# Building a helix against a site that is both greasy and charged: a DUF982 worked example

The target is a DUF982 domain-containing protein from Rhizobium, and its chosen site poses a mixed problem. Exposed tryptophan, leucine and isoleucine side chains want to be covered by something hydrophobic. Around them lie arginines, acidic residues and a histidine, which want partners of suitable charge or polarity. A binder has to satisfy both groups with one small surface.

Everything below is computed, structures and outcomes alike: a model's judgement of the predicted interface settles each round, and no binding has been measured.

Target sequence: MKWHRSGEFSPLMLVVNGPEKYKLVATLWEAANMLTACWPIDDGEEYLTAIRACRDALHGDVSAEDAREALIRAADEAGIPVITVVH

Starting binder, a 75-residue minibinder: SMLREIFRYRFEVMGDYVLHNVRKAGEEEKASEYASAYIDYKIKEYEREGYSEEAIALIKKVAAEFLAEFKRANQ

In the starting model, the binder's first helix does most of the work. Its Ile6 and Tyr9 cover the target's Leu48, with Tyr9 also reaching Ile51, Arg52 and Arg55. Val13 sits against the target's Ala32, Thr36 and Arg55, while Tyr17 and His20 lie on Trp29. Polar contacts surround these: binder Arg10 to target Tyr47, Glu12 to Arg55, Asp16 to His59, and, from a loop, Tyr51 to Asp42. Each round below changes the template, meaning the best design so far.

## Round 1: M2T, Y9E, H20A

With these three replacements on the first helix, the design is far less likely to bind, by the model, and the template stays. Met2 had been lying against the target's Asp43, Gly44 and Glu45, Tyr9 against Leu48, Ile51 and two arginines, and His20 against Trp29. The variant's placement is too uncertain to read new contacts. One likely factor is the loss of hydrophobic and aromatic surface, though the three effects can't be separated.

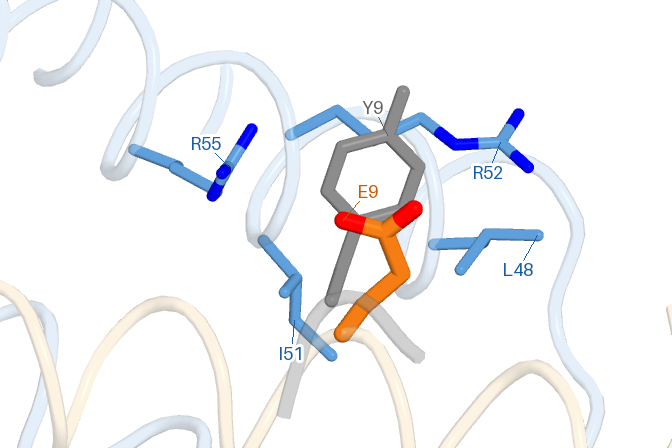
Y9E in close-up, with the old side chain in gray, the new one in orange and the target's Leu48, Ile51, Arg52 and Arg55 in blue. Only one of the repeated predictions is pictured each time, with dashes for its possible hydrogen bonds; a bond that most other predictions lack is treated as absent in the text.

## Round 2: I6V, Y51F

This pair looks conservative: one carbon fewer at position 6, one hydroxyl fewer at position 51. Even so, the model rates binding as much less likely, and neither replacement is kept. In the template, Ile6 fills space beside the target's Asp43, Tyr47 and Leu48, and the loop residue Tyr51 hydrogen-bonds to Asp42. Phenylalanine can't make that side-chain hydrogen bond, which may contribute, but the blame can't be divided between the two.

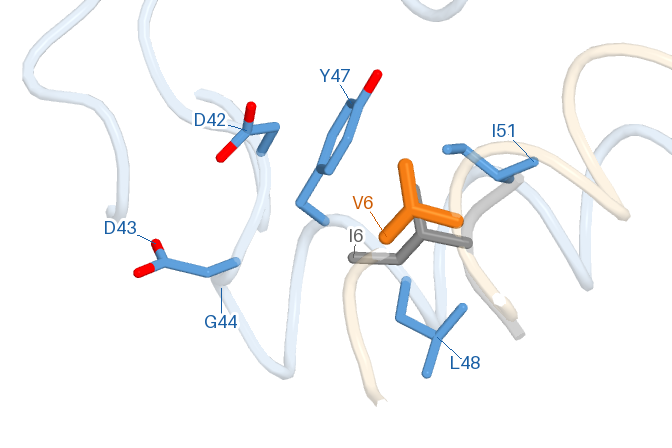
I6V in close-up, with the target's Asp42, Asp43, Gly44, Tyr47, Leu48 and Ile51.

## Round 3: I6T, R10N, D16K

Here three first-helix positions change together, and the result is a design much less likely to bind, by the model. The template is unchanged. It keeps Ile6 against target Leu48, Arg10 hydrogen-bonded to Tyr47 and Asp16 hydrogen-bonded to His59. No dependable arrangement replaces those contacts. Threonine is more polar than isoleucine, a plausible handicap beside a leucine, but this round tests all three at once.

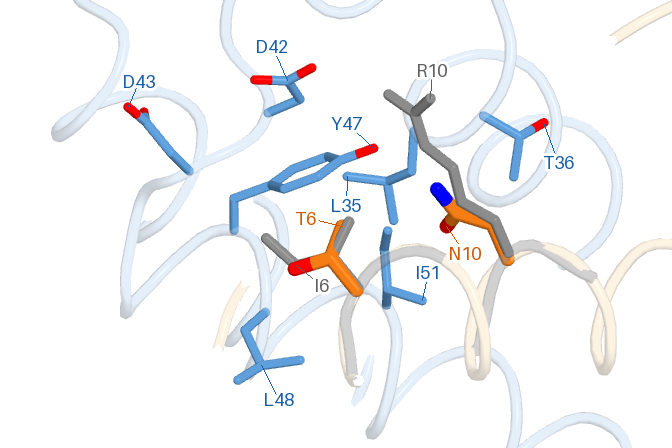
I6T and R10N laid onto the earlier design's pose, near the target's Leu35, Thr36, Asp42, Asp43, Tyr47, Leu48 and Ile51.

## Round 4: R10A, A64E

One replacement shortens an interface residue; the other puts a charge on the third helix, away from any steady target contact. Together they make binding less likely, by the model, a plain loss rather than a collapse, and the template holds. Alanine can't reproduce the side-chain hydrogen bond from binder Arg10 to target Tyr47, so that loss probably matters. A64E could also play a part.

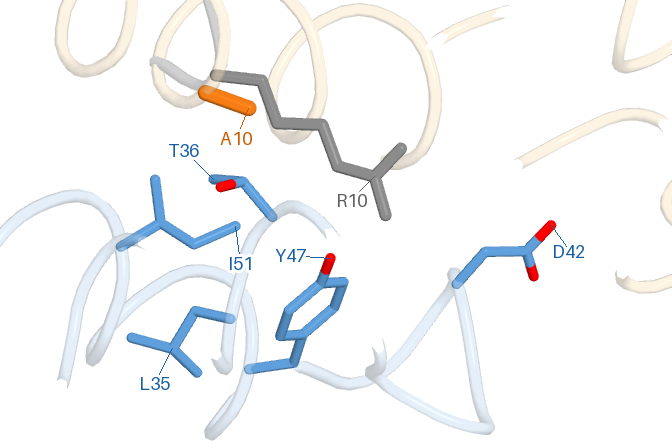
R10A in close-up, with the target's Leu35, Thr36, Asp42, Tyr47 and Ile51.

## Round 5: V13A, Y17W, Y51F

Two helix positions and the loop tyrosine change, and the variant is far less likely to bind, by the model. Nothing is carried forward. Val13 had been nestled against the target's Ala32, Thr36 and Arg55, and Tyr17 against Trp29. Alanine offers less surface than valine, which may hurt. Tryptophan keeps an aromatic ring at 17, so loss of aromaticity isn't the explanation there.

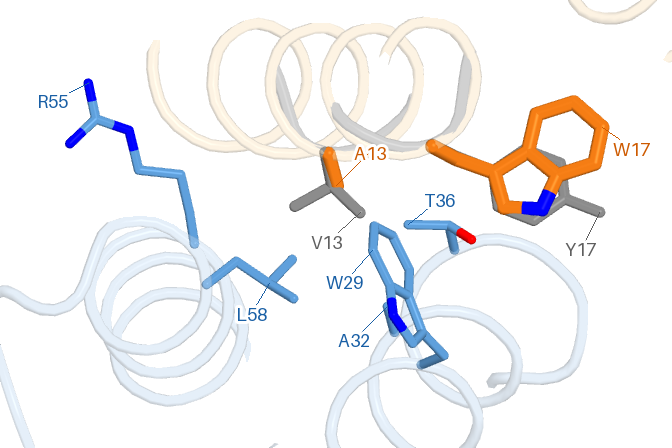
V13A and Y17W laid onto the earlier design's pose, near the target's Trp29, Ala32, Thr36, Arg55 and Leu58.

## Round 6: Y9R, R10Q

These neighbouring replacements leave the design much less likely to bind, by the model, so the template survives again. Tyr9 contacts the target's Leu48 and Ile51 as well as Arg52 and Arg55. An arginine there brings positive charge toward two target arginines, an expected source of repulsion. R10Q changes the Tyr47 partner at the same time, so Y9R can't take all the blame.

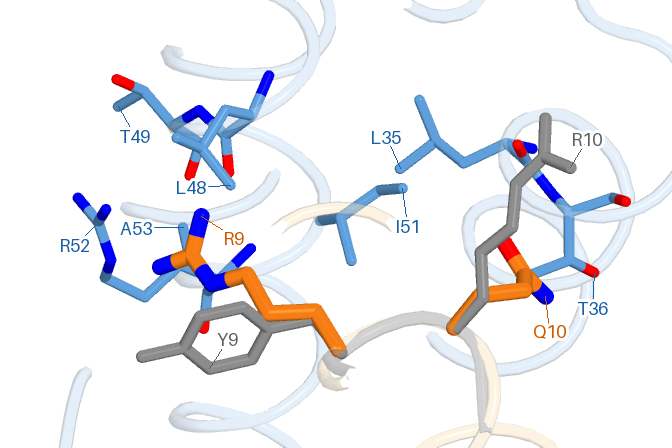
R10Q and Y9R laid onto the earlier design's pose, near the target's Leu35, Thr36, Leu48, Thr49, Ile51, Arg52 and Ala53.

## Round 7: H20R

This is a single replacement, near the far end of the first helix's contact surface. The model makes the design far less likely to bind, and His20 stays. Because nothing else changes, the effect belongs to this position. His20 lies against the target's Trp29, and arginine gives up its aromatic ring, a reasonable but unproven explanation for so large a loss.

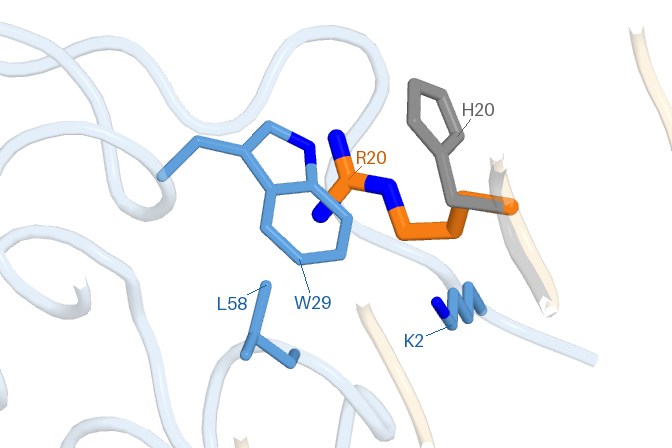
H20R laid onto the earlier design's pose, near the target's Lys2, Trp29 and Leu58.

## Round 8: R10K, D16L

Lysine replaces arginine at 10, and leucine replaces aspartate at 16. By the model this design is more likely to bind, and both replacements enter the template. The old hydrogen bonds to the target's Tyr47 and His59 give way to packing: Lys10 against Thr36 and Ile51, Leu16 against Leu58 and His59. Leucine beside a leucine is a good hydrophobic match, though the pair doesn't show which replacement helps.

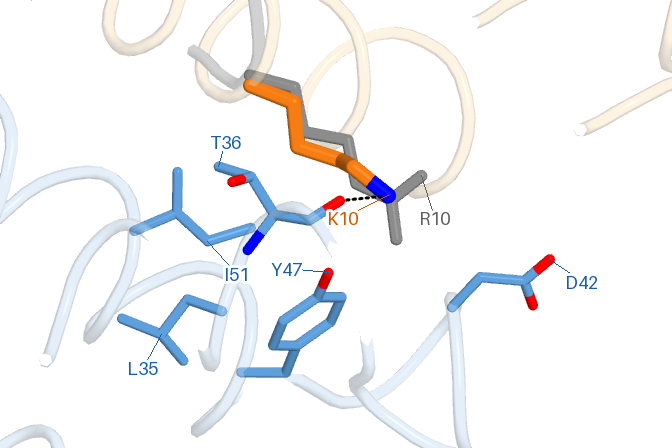
R10K in close-up, with the target's Leu35, Thr36, Asp42, Tyr47 and Ile51.

## Round 9: K10I

The new lysine is now swapped for isoleucine, alone. Binding becomes less likely, by the model, and Lys10 remains. The contacts don't explain it: both side chains lie against the target's Thr36 and Ile51. What differs is the charge, so lysine's positive end may be useful near the target's acidic residues.

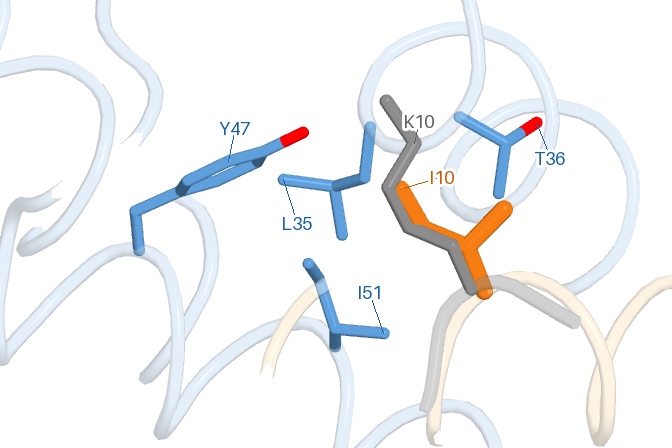
K10I in close-up, with the target's Leu35, Thr36, Tyr47 and Ile51.

## Round 10: Y51R

The loop tyrosine becomes arginine, with no other change. The design is more likely to bind, by the model, and Arg51 joins the template. Tyr51 had a hydrogen bond to the target's Asp42; Arg51 forms a salt bridge with the same residue. Opposite charges meeting is the likely benefit. Nearby, binder Phe7 also picks up contact with Asp42, while Val13 gains Ile51 as Lys10 loses it.

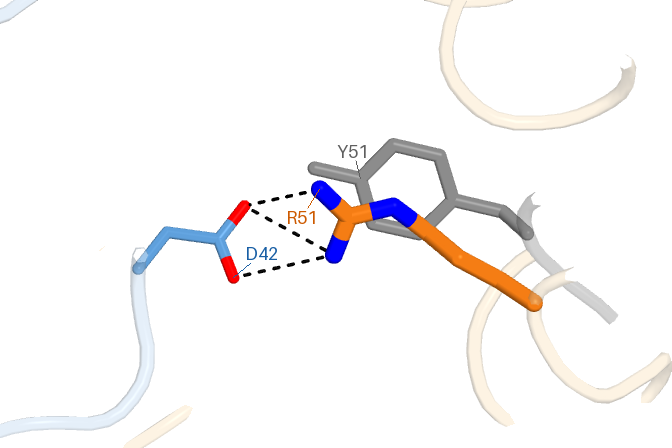
Y51R in close-up, with the target's Asp42.

## Round 11: V62T

This replacement sits on the third helix, where neither the old nor the new side chain has a steady target contact. The model sees essentially no change in the likelihood of binding, and valine is retained. That fits a position away from the interface.

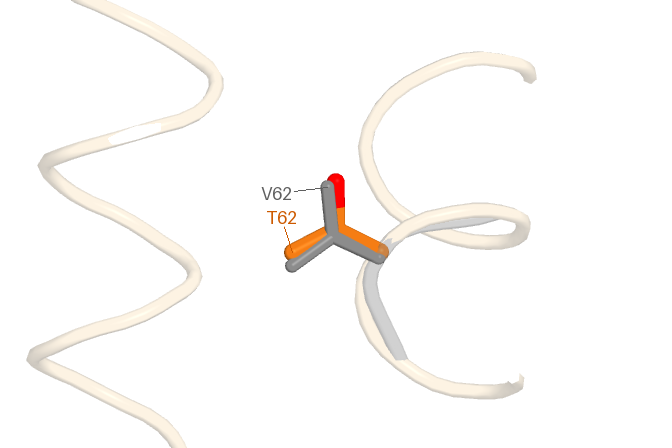
V62T in close-up, with no target residue close enough to be drawn.

## Round 12: L16D

Aspartate returns to position 16, this time in the improved template. The outcome is a draw: binding is about as likely as before, by the model, and Leu16 stays. Leucine lies against the target's Trp29, Leu58 and His59; aspartate keeps Trp29 and hydrogen-bonds to His59. Polar contact may be standing in for hydrophobic contact here.

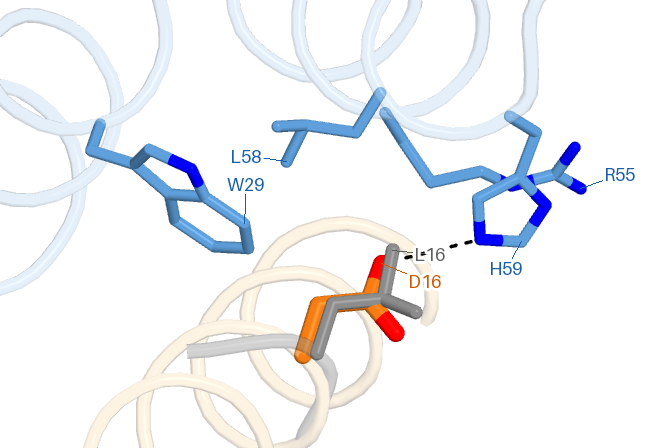
L16D in close-up, with the target's Trp29, Arg55, Leu58 and His59.

## Round 13: E12Q, Y38R, E53P

Three replacements fall on three different helices. Together they make the design more likely to bind, by the model, and all three are carried forward. Gln12 trades a salt bridge with the target's Arg55 for a hydrogen bond. On the second helix, Tyr38 only grazed Thr36 and Ala37, whereas Arg38 hydrogen-bonds to Asn33. Position 53 has no steady target contact either way. The new Asn33 bond may help, but the gain belongs to the set.

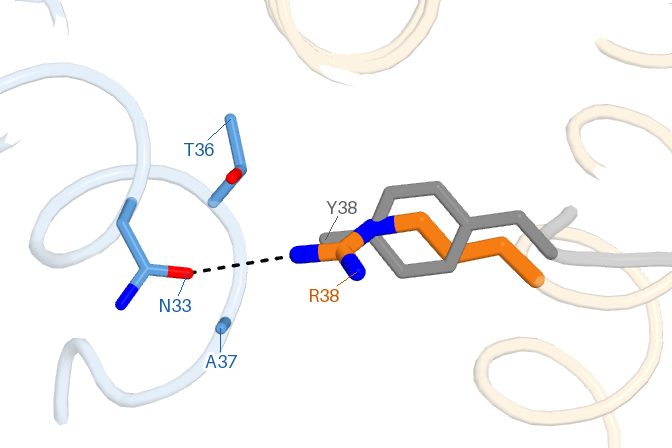
Y38R in close-up, with the target's Asn33, Thr36 and Ala37.

## Round 14: E5V, Y17R, H20L

All three replacements are on the first helix, and the design becomes far less likely to bind, by the model. The template is untouched. Its Glu5 lies against the target's Leu48, Tyr17 against Trp29 and Asn33, and His20 against Trp29. Two aromatic rings beside that tryptophan disappear together, a probable weakness, with E5V an unseparated third factor.

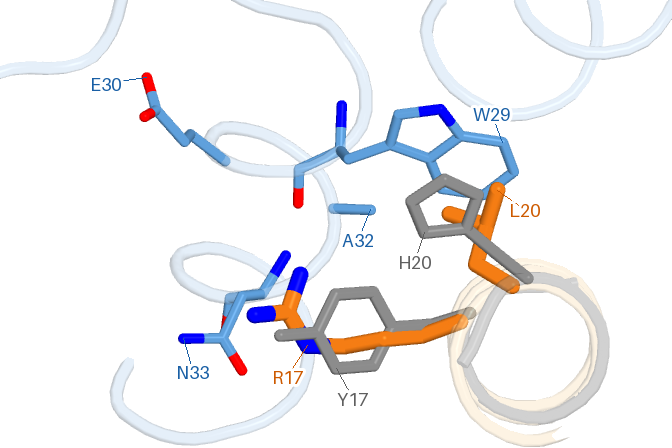
Y17R and H20L laid onto the earlier design's pose, near the target's Trp29, Glu30, Ala32 and Asn33.

## Round 15: F66V

A third-helix phenylalanine shrinks to valine, alone. By the model, the design is more likely to bind, and Val66 enters the template. The contacts offer no reason: position 66 doesn't steadily touch the target before or after, and the hydrogen bond from binder Arg38 to target Asn33 even drops out. An effect within the binder itself is possible, but not shown.

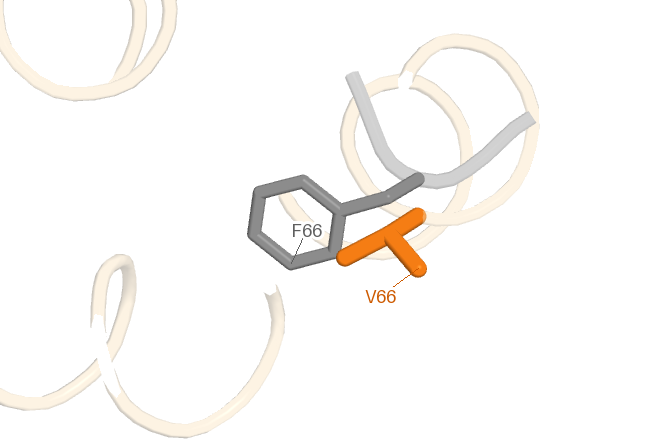
F66V in close-up, with no target residue close enough to be drawn.

## Round 16: I6N, V13Q, Y17W

Two hydrophobic residues become polar amides, and tryptophan is placed at 17 again. The model finds binding much less likely, and all three are dropped. Ile6 had covered the target's Tyr47 and Leu48 along with Asp42 and Asp43, and Val13 had covered Ala32 and Thr36. Polar side chains probably suit those surfaces less well, though Y17W may add to the loss.

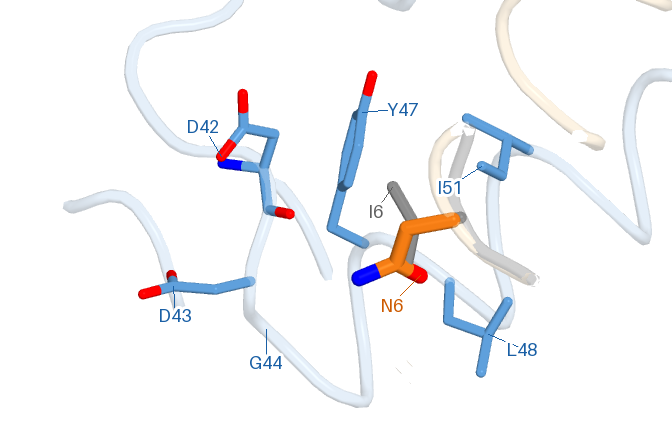
I6N laid onto the earlier design's pose, near the target's Asp42, Asp43, Gly44, Tyr47, Leu48 and Ile51.

## Round 17: K10R, Y17K

Arginine returns at 10, and lysine replaces the tyrosine at 17. The design is less likely to bind, by the model, so Lys10 and Tyr17 stay. On paper the contacts look richer: Arg10 keeps Thr36 and adds a hydrogen bond to the target's Tyr47, while Lys17 still touches Trp29 and hydrogen-bonds to Asn33. Losing the aromatic ring at 17 may outweigh this, but the pair isn't separated.

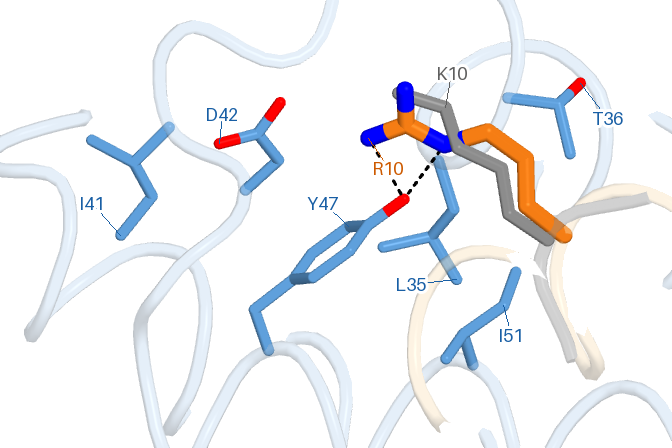
K10R in close-up, with the target's Leu35, Thr36, Ile41, Asp42, Tyr47 and Ile51.

## The best design, and what this target wants

The overall best is the template that emerged from F66V. It carries R10K, E12Q, D16L, Y38R, Y51R, E53P and F66V, and by the model is far more likely to bind than the start.

Final binder: SMLREIFRYKFQVMGLYVLHNVRKAGEEEKASEYASARIDYKIKEYEREGRSPEAIALIKKVAAEVLAEFKRANQ

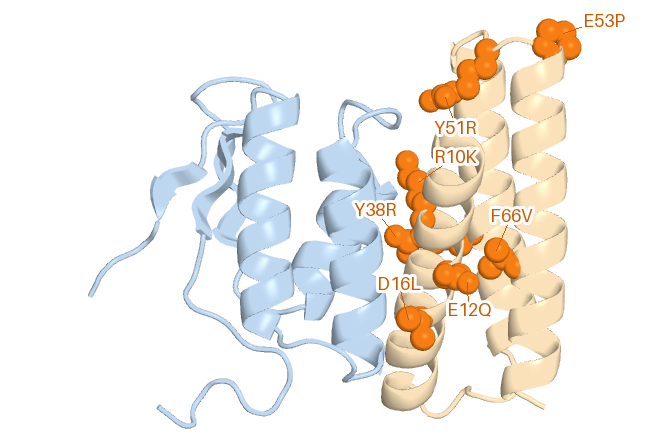
The whole final complex, with the target in pale blue, the binder in pale orange and the side chains that differ from the start as orange spheres.

The predictions favor a first helix with a hydrophobic and aromatic face. Ile6 covers the target's Leu48 and Tyr47, Tyr9 spans Leu48, Ile51 and the two arginines, and Val13 fits by Ala32 and Thr36. Every variant at these three positions fares much worse, but always alongside other changes, so their individual weight is uncertain. At Trp29, keep Tyr17 and His20: H20R alone is very costly, and no replacement tried at 17 succeeds, not even tryptophan.

Around that face, match charge and polarity. Arginine at 51, facing the target's Asp42, is the clearest gain of this kind. Lysine suits position 10 better than isoleucine does, and arginine there has no demonstrated advantage. Position 16 accepts leucine or aspartate about equally. Glutamine at 12 can pair with Arg55, though its own contribution is untested.

Avoid trimming or polarizing the hydrophobic face, and avoid placing arginine at 9, near the target's own arginines. Don't judge by contacts alone, either: K10I keeps its contacts and loses ground, while F66V gains without touching the target.